Nanobody variants against a YcxB family protein

The target is a YcxB family protein from Massilia.

Target sequence: MVFTVQYSLSEYSGFMWEHGGYLIRRRRLGALRTYLMLLKTTGSAALHFAAAGRGKLVYEFTVDDHGIVRSCSRGVTLIAWDDVIRIRRYRRGYLMVLKRGTLPIPYRCLGDAERSGMERYTETLKIAAQAGNDLTGVPA

Starting nanobody, numbered sequentially along its chain, as is the target: QLQLVESGGGLVQAGGSMRLSCAASGSISGYQMGWHRQAPGKQRELVAAIVSGVTYYDDSVKGRFTISRDNTKNTVYLQMNSLKVEDTAVYYCARNDGVFFPDSYWGQGTQVTVSS

Predicted starting complex, target first:
């Protein structure tokens, strides 16, 4: 499947806030420390996004069973499915969680066919992750 | 820091073959490695890239060029077959460390000249 994405600052920050919240809550540090860490990390990510001019880039994604190719005027990024830990569903879209980072895909950029494809990959990775965590063979 | 050193360039006749090598001073395992080229008067363009067995080739080189890697030697190769005069350029090796924000380390480049 092929689709295009142009990120906004608010959209990128929203993905980072939601995912950062998920990761920080797992540390069980309490609400205040969680909020302060989340504010710092999300603010830093937002500043980096703005400073790098990322809101001006248009990305073209090619996603199939062999992998993911993301191209823009600044380069091409390849992602093997073996490097994708999971896909999480957040308020604004999917977040692909990789060994070396994250890759947001907003729902607004996806038609029905692309959304169905992303749901298939999301469930496949969820099933694989559950199989790895449960050696008794419980299917997910 | 990470250093990338290209080698294997030179002069070759059209229709010939050449193999470029890129030696890295550190690990390349798990990173996207790529070859770019810059012809005189043109912008630098991606030729080929590889990560974890996934490859990408520019349309102008598909079927003629093959990228490969040896993680134990921290070396990336570009096999160039059926060379054309249009392939004449400086070829650069790069390691891309970024996922969302591309962030690349570059080699010094090696000249490839294809004569007619």
């Amino acid at each position: 499947m092929v689709f295009t994405v142009q990120y906004s600052l608010s959209e990128y920050s929203g993905f980072m806030w939601e995912h950062g919240g998920y990761l920080i809550r797992r540390r069980r540090l309490g609400a205040l420390r969680t909020y302060l860490m989340l504010l710092k990390t999300t603010g830093s990510a937002a500043l980096h996004f703005a400073a790098a001019g990322r809101g001006k880039l248009v990305y073209e994604f090619t996603v199939d069973d062999h992998g993911i190719v993301r191209s823009c005027s600044r380069g091409v990024t390849l992602i093997a499915w073996d490097d994708v830990i999971r896909i999480r569903r957040y308020r604004r879209g999917y977040l692909m969680v990789l060994k070396r980072g994250t890759l947001p895909i907003p729902y607004r950029c996806l038609g029905d066919a692309e959304r169905s494809g992303m749901e298939r990959y999301t469930e496949t990775l969820k099933i694989a992750a559950q199989a790895g965590n449960d050696l008794t063979g419980v299917p997910a | 820091q990470l250093q990338l050193v290209e080698s294997g360039g030179g002069l070759v006749q059209a229709g010939g073959s050449m193999r470029l090598s890129c030696a890295a001073s550190g690990s390349i395992s798990g990173y996207q490695m790529g070859w770019h080229r810059q012809a005189p008067g043109k912008q630098r363009e991606l030729v080929a890239a590889i990560v974890s067995g996934v490859t990408y080739y520019d349309d102008s080189v598909k079927g003629r060029f093959t990228i490969s890697r040896d993680n134990t030697k921290n070396t990336v190769y570009l096999q160039m077959n059926s060379l054309k005069v249009e392939d004449t350029a400086v070829y650069y090796c790069a390691r891309n460390d970024g996922v969302f924000f591309p962030d690349s380390y570059w080699g010094q480049g090696t000249q490839v000249t294809v004569s007619s």

All structures and binding outcomes here are computed predictions, with no experiment behind them.

Trial 1. Once Q32E and V51A enter the starting design, our first template, the predicted interaction weakens sharply. In the template, binder Q32 hydrogen-bonds to the backbone of target V76 and L78, and binder V51 rests against that same leucine. The variant has no reliable placement on the target. Glutamate lacks glutamine's hydrogen-bond donor and alanine offers less surface, so either could be responsible.

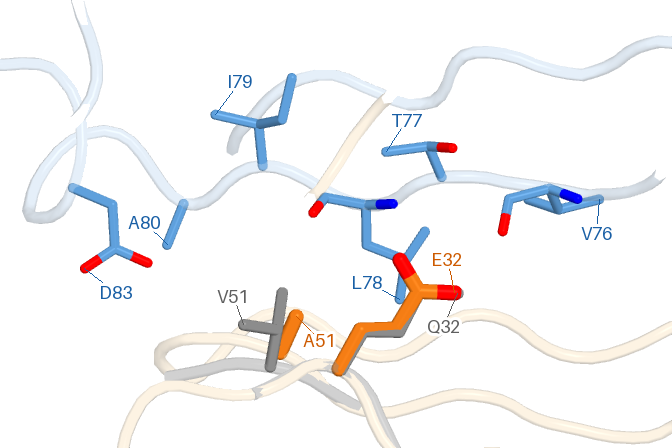
Q32E and V51A laid onto the template's pose, with old side chains in gray, new ones in orange, and target residues, including V76 and L78, in blue. Each close-up shows one of several predicted models, with close polar atoms joined by dashes; the discussion ignores those that don't recur across predictions.

Trial 2. We evaluate Y31F, which helps predicted binding. This CDR1 ring lies against target R100 both before and after losing its hydroxyl, so the contacts do not explain the gain. The Y31F variant becomes the template.

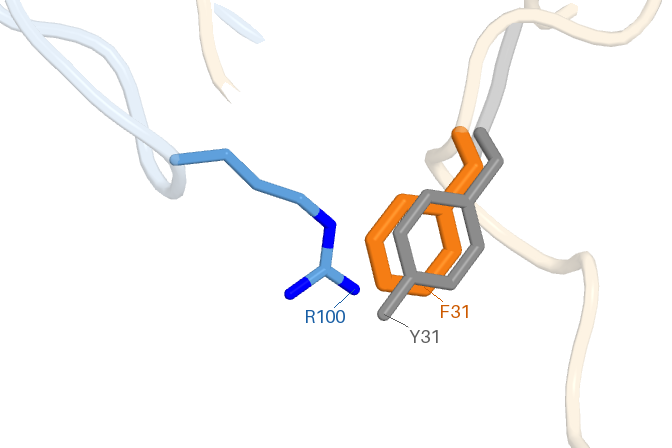
Y31F beside target R100.

Trial 3. The variant with V51W and S52T shows greatly reduced predicted binding. In the template's CDR2, V51 sits against target L78 and I79, while S52 only grazes target A80 and D83. No convincing complex emerges for the variant. Tryptophan may be too broad to fit against this strand, though its effect cannot be separated from the threonine's.

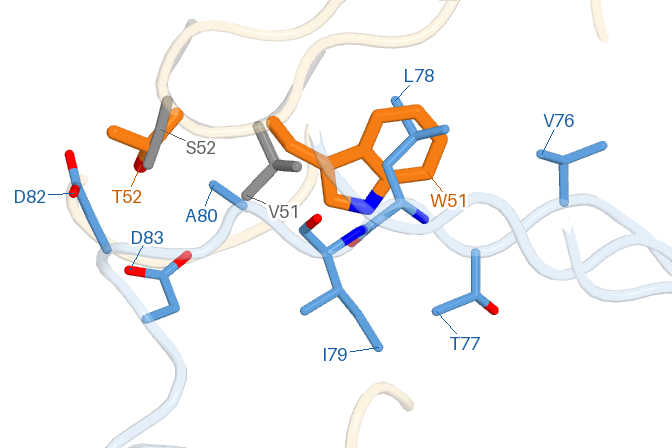
V51W and S52T laid onto the template's pose, near target L78, I79, A80 and D83.

Trial 4. With G30Q and Q32I, the binder is predicted to hold the target far less tightly. Binder G30 hardly reaches target R100, whereas binder Q32 bonds to the backbone of target V76 and L78. The new contacts are uncertain, but an isoleucine side chain cannot make those hydrogen bonds. Replacing glycine might also strain CDR1.

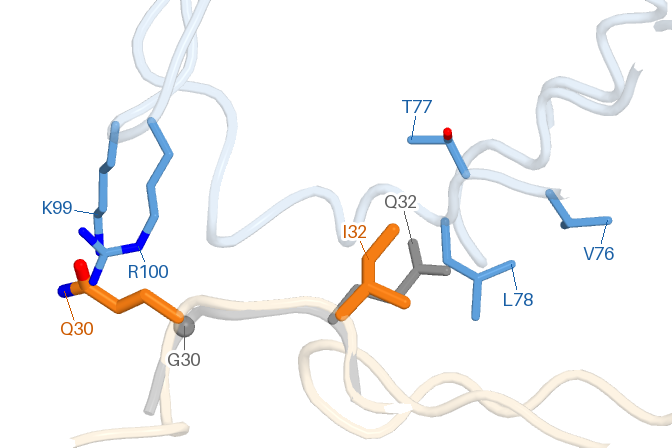
G30Q and Q32I laid onto the template's pose, near target V76, L78 and R100.

Trial 5. For V54K with F100Y, computed binding is much lower. In the template, V54 of CDR2 touches target A80. F100, in CDR3, nestles among target Y7, Y12, F49 and P104, and its backbone hydrogen-bonds to target R70. Both mutations add polarity at largely nonpolar contacts, a possible cost, but the variant gives no dependable structure to inspect.

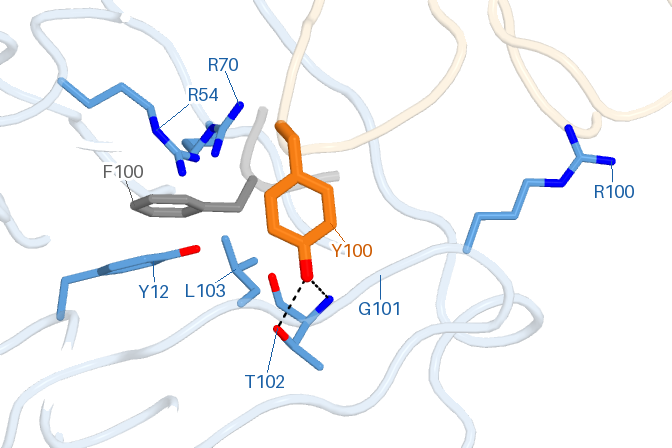
F100Y with target Y12, R54, R70 and T102.

Trial 6. Once F100Y is introduced alone, the modelled interaction weakens. The backbone bond to target R70 survives, but the ring leaves its aromatic neighbours for target R54 and T102, hydrogen-bonding to the latter. Binder V99 also loses target G101 and L103, and binder F101 loses target Y12. The new bonds apparently do not repay the lost packing. The steeper fall in trial 5 suggests that V54K does additional harm there.

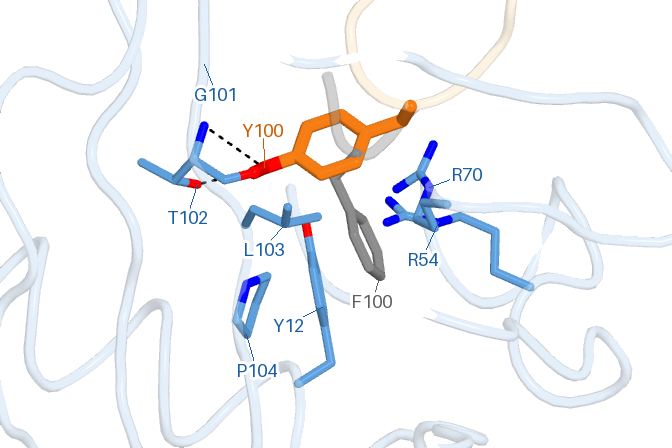
F100Y with target R54, R70, T102 and P104.

Trial 7. We evaluate S52T with Y56G, a pair that badly hurts predicted binding. Binder S52 merely brushes target A80 and D83, but Y56, also in CDR2, covers target V76 and L78. Glycine removes that cover and loosens the backbone, which may be why the variant finds no clear binding position. Neither mutation is tested alone.

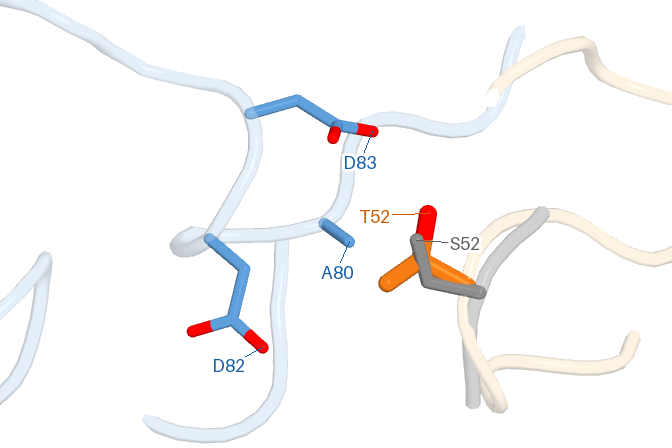
S52T laid onto the template's pose, near target A80, D82 and D83.

Trial 8. The F100P variant shows far poorer binding in the prediction, and its placement is unresolved. Proline removes the aromatic ring that meets target Y7, Y12, F49 and P104. It also constrains the backbone, so it may bend CDR3 away from its hydrogen bond with target R70.

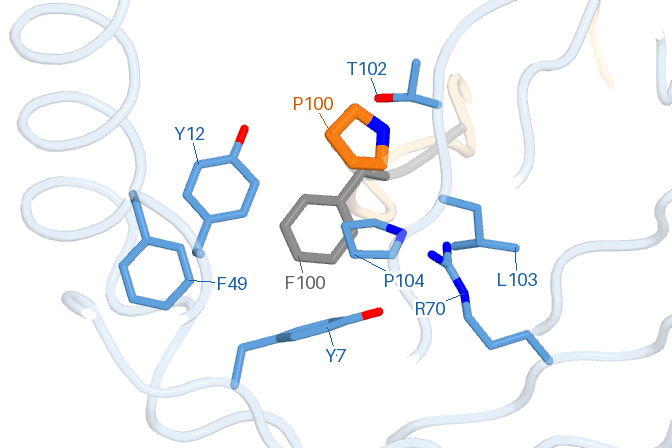
F100P with target Y7, Y12, F49 and R70.

Trial 9. With F101Y and P102M, the binder is expected to bind much more loosely. In the template's CDR3, F101 contacts target Y12, H48, F49 and R54, while P102 skims target R54, R70 and T77. The variant cannot be positioned with confidence. The added hydroxyl may fit poorly, or the loop may need proline to hold its shape.

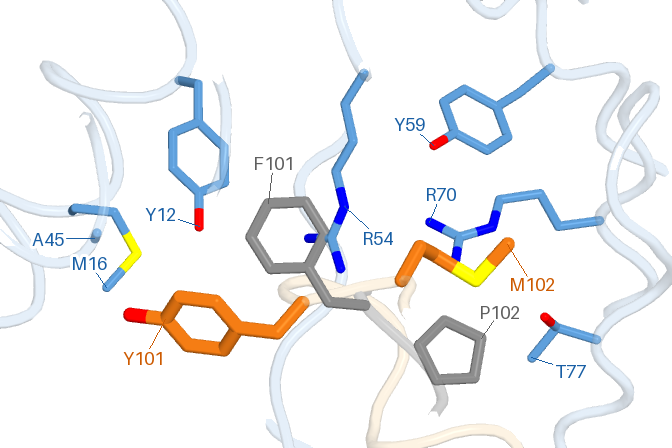
F101Y and P102M with target Y12, R54, R70 and T77.

Trial 10. For F100L, predicted binding is lower. Leucine still reaches target Y7, Y12 and P104, and its backbone bonds to target Y59 as well as R70, but contact with target F49 disappears. Binder F101 loses target H48, and binder V99 trades target L103 for R100. The smaller side chain seems to fill this aromatic site less well.

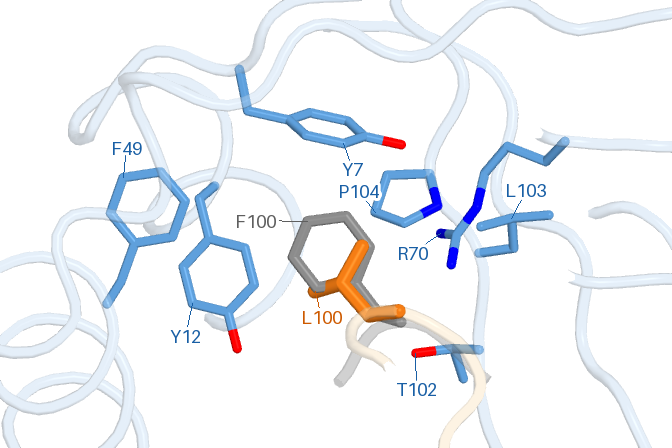
F100L with target Y7, Y12, F49 and P104.

Trial 11. Once V51K and F100D are introduced, the predicted interaction strengthens. Binder K51 keeps the contact with target L78, gives up I79, and forms a salt bridge with target D83. Binder D100 exchanges aromatic packing for salt bridges with target R54 and R70. The neighbours adjust: binder V99 gains a backbone bond to target T77, binder F101 now meets target Y59 and C72, and binder Y56 and V99 shed some packing. Matching the target's charges plausibly outweighs the losses, although neither mutation can take the credit alone. Both join the template.

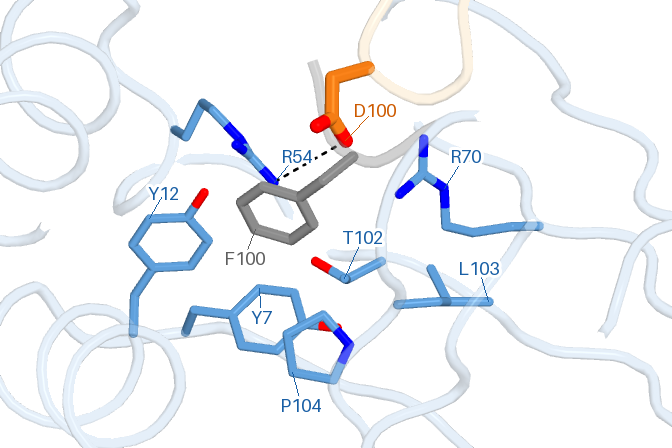
F100D with target Y7, Y12, R54 and R70.

Trial 12. We evaluate Y56I with F101L, which together hurt computed binding. Binder I56 keeps the tyrosine's contact with target V76 and adds L78. Binder L101, however, finds no lasting partner, where phenylalanine lies against target Y59 and C72, and binder Q32 slips off target T77. The missing ring at 101 looks the likelier cause, though it is not isolated.

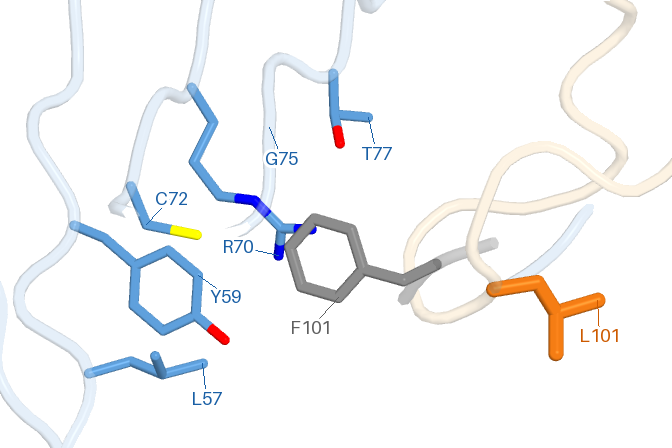
F101L with target Y59, C72 and T77.

Trial 13. The variant with G53R and V99L shows improved predicted binding. In CDR2, where G53 has no stable contact, arginine reaches the target's terminal A140 and hydrogen-bonds to its backbone. In CDR3, L99 retains the backbone bonds to target R70 and T77 and the contact with L98, while extending to target I79. Binder V54 gains target G67, and binder F101 loses target Y59. The longer reach of either new side chain could explain the result, and both enter the template.

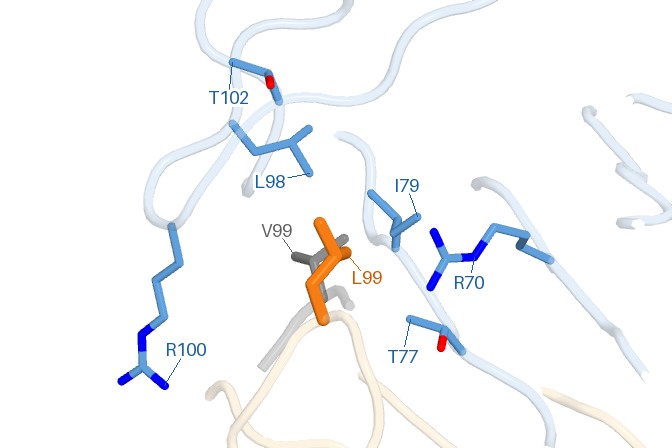
V99L with target R70, T77, I79 and L98.

Trial 14. With Q32W and V54F, the binder's predicted grip is far weaker, and no trustworthy complex results. Tryptophan removes the amide that bonds to the backbone of target V76 and L78. Phenylalanine puts a large ring where binder V54 fits against target G67, L78 and A80. Lost hydrogen bonds and crowding are both plausible causes.

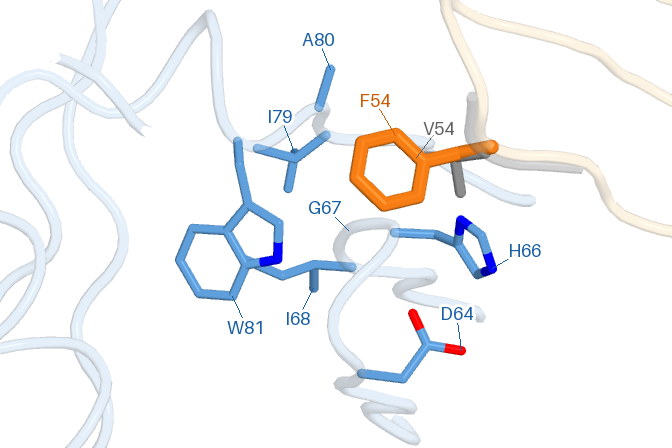
V54F laid onto the template's pose, near target H66, G67 and A80.

Trial 15. For Q32I with A49I, modelled binding is far lower. Both original residues touch target L78, and the variant's own contacts cannot be established. Isoleucine may overfill the space that A49 occupies in CDR2, and again the bonds from binder Q32 to the target backbone are forfeited.

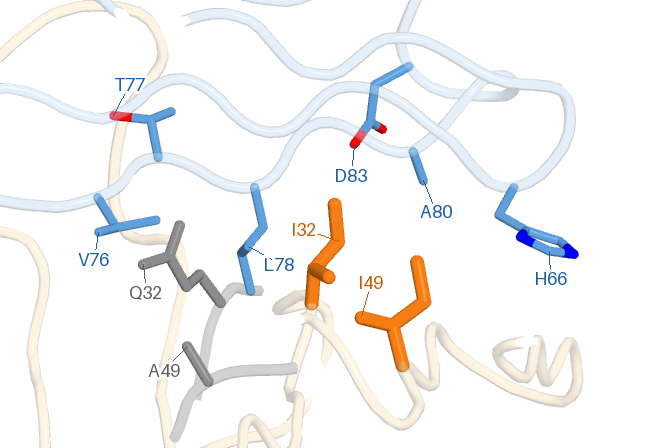
Q32I and A49I with target V76, T77 and L78.

Trial 16. Once V54T is introduced, the computed interaction weakens. Threonine stays against target G67 and L78 and hydrogen-bonds to the backbone of target H66, but loses valine's contact with target A80. Binder S52 also gains a bond to target D82. Since the two side chains are similar in shape, the lost nonpolar contact and the cost of stripping water from a hydroxyl may outweigh the extra bonds.

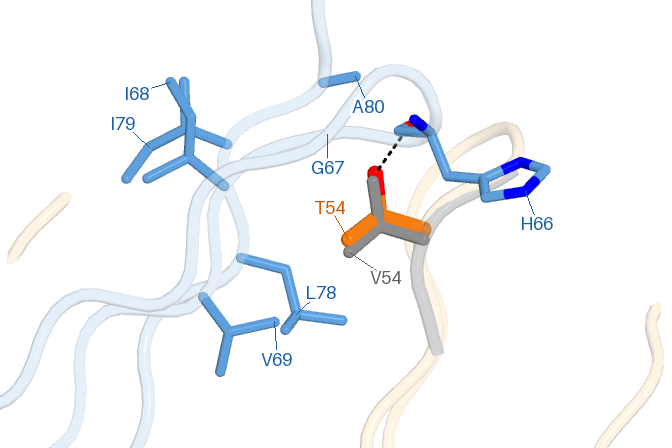
V54T with target H66, G67, L78 and A80.

The best design overall is the template from trial 13, carrying Y31F, V51K, G53R, V99L and F100D. Its predicted binding is far better than the starting design's, and its interface is modelled with moderate confidence.

Final sequence: QLQLVESGGGLVQAGGSMRLSCAASGSISGFQMGWHRQAPGKQRELVAAIKSRVTYYDDSVKGRFTISRDNTKNTVYLQMNSLKVEDTAVYYCARNDGLDFPDSYWGQGTQVTVSS

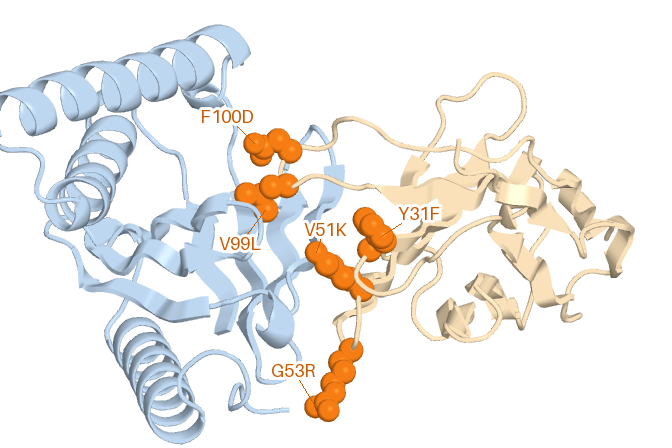
The final complex, with the target pale blue, the binder pale orange, and side chains that differ from the start as orange spheres.

The predictions favor a binder that holds the target strand around V76 to I79. Binder Q32 supplies an amide for the strand's backbone, while binder L46, A49, V54 and Y56 cover its nonpolar side chains. Every variant replacing Q32 fares much worse, although each carries a second mutation. In CDR3, the favored combination has leucine at 99, reaching target I79 and L98, and phenylalanine at 101, which finally lies against target C72 and R74 through T77.

Around that core, the predictions favor complementary charges, tested as a pair: binder K51 for target D83, and binder D100 for target R70, the aspartate's salt bridge that persists in the final model. They also prefer phenylalanine to tyrosine at binder position 31 and, alongside L99, favor arginine at 53.

On the binder, they argue against tyrosine, leucine or proline at 100 and threonine at 54. Less certainly, since the mutations come in pairs, they disfavor bulky hydrophobic replacements at 49, 51 and 54 and removal of the rings at 56 and 101. Extra hydrogen bonds alone are not expected to improve binding here when they come at the price of nonpolar packing.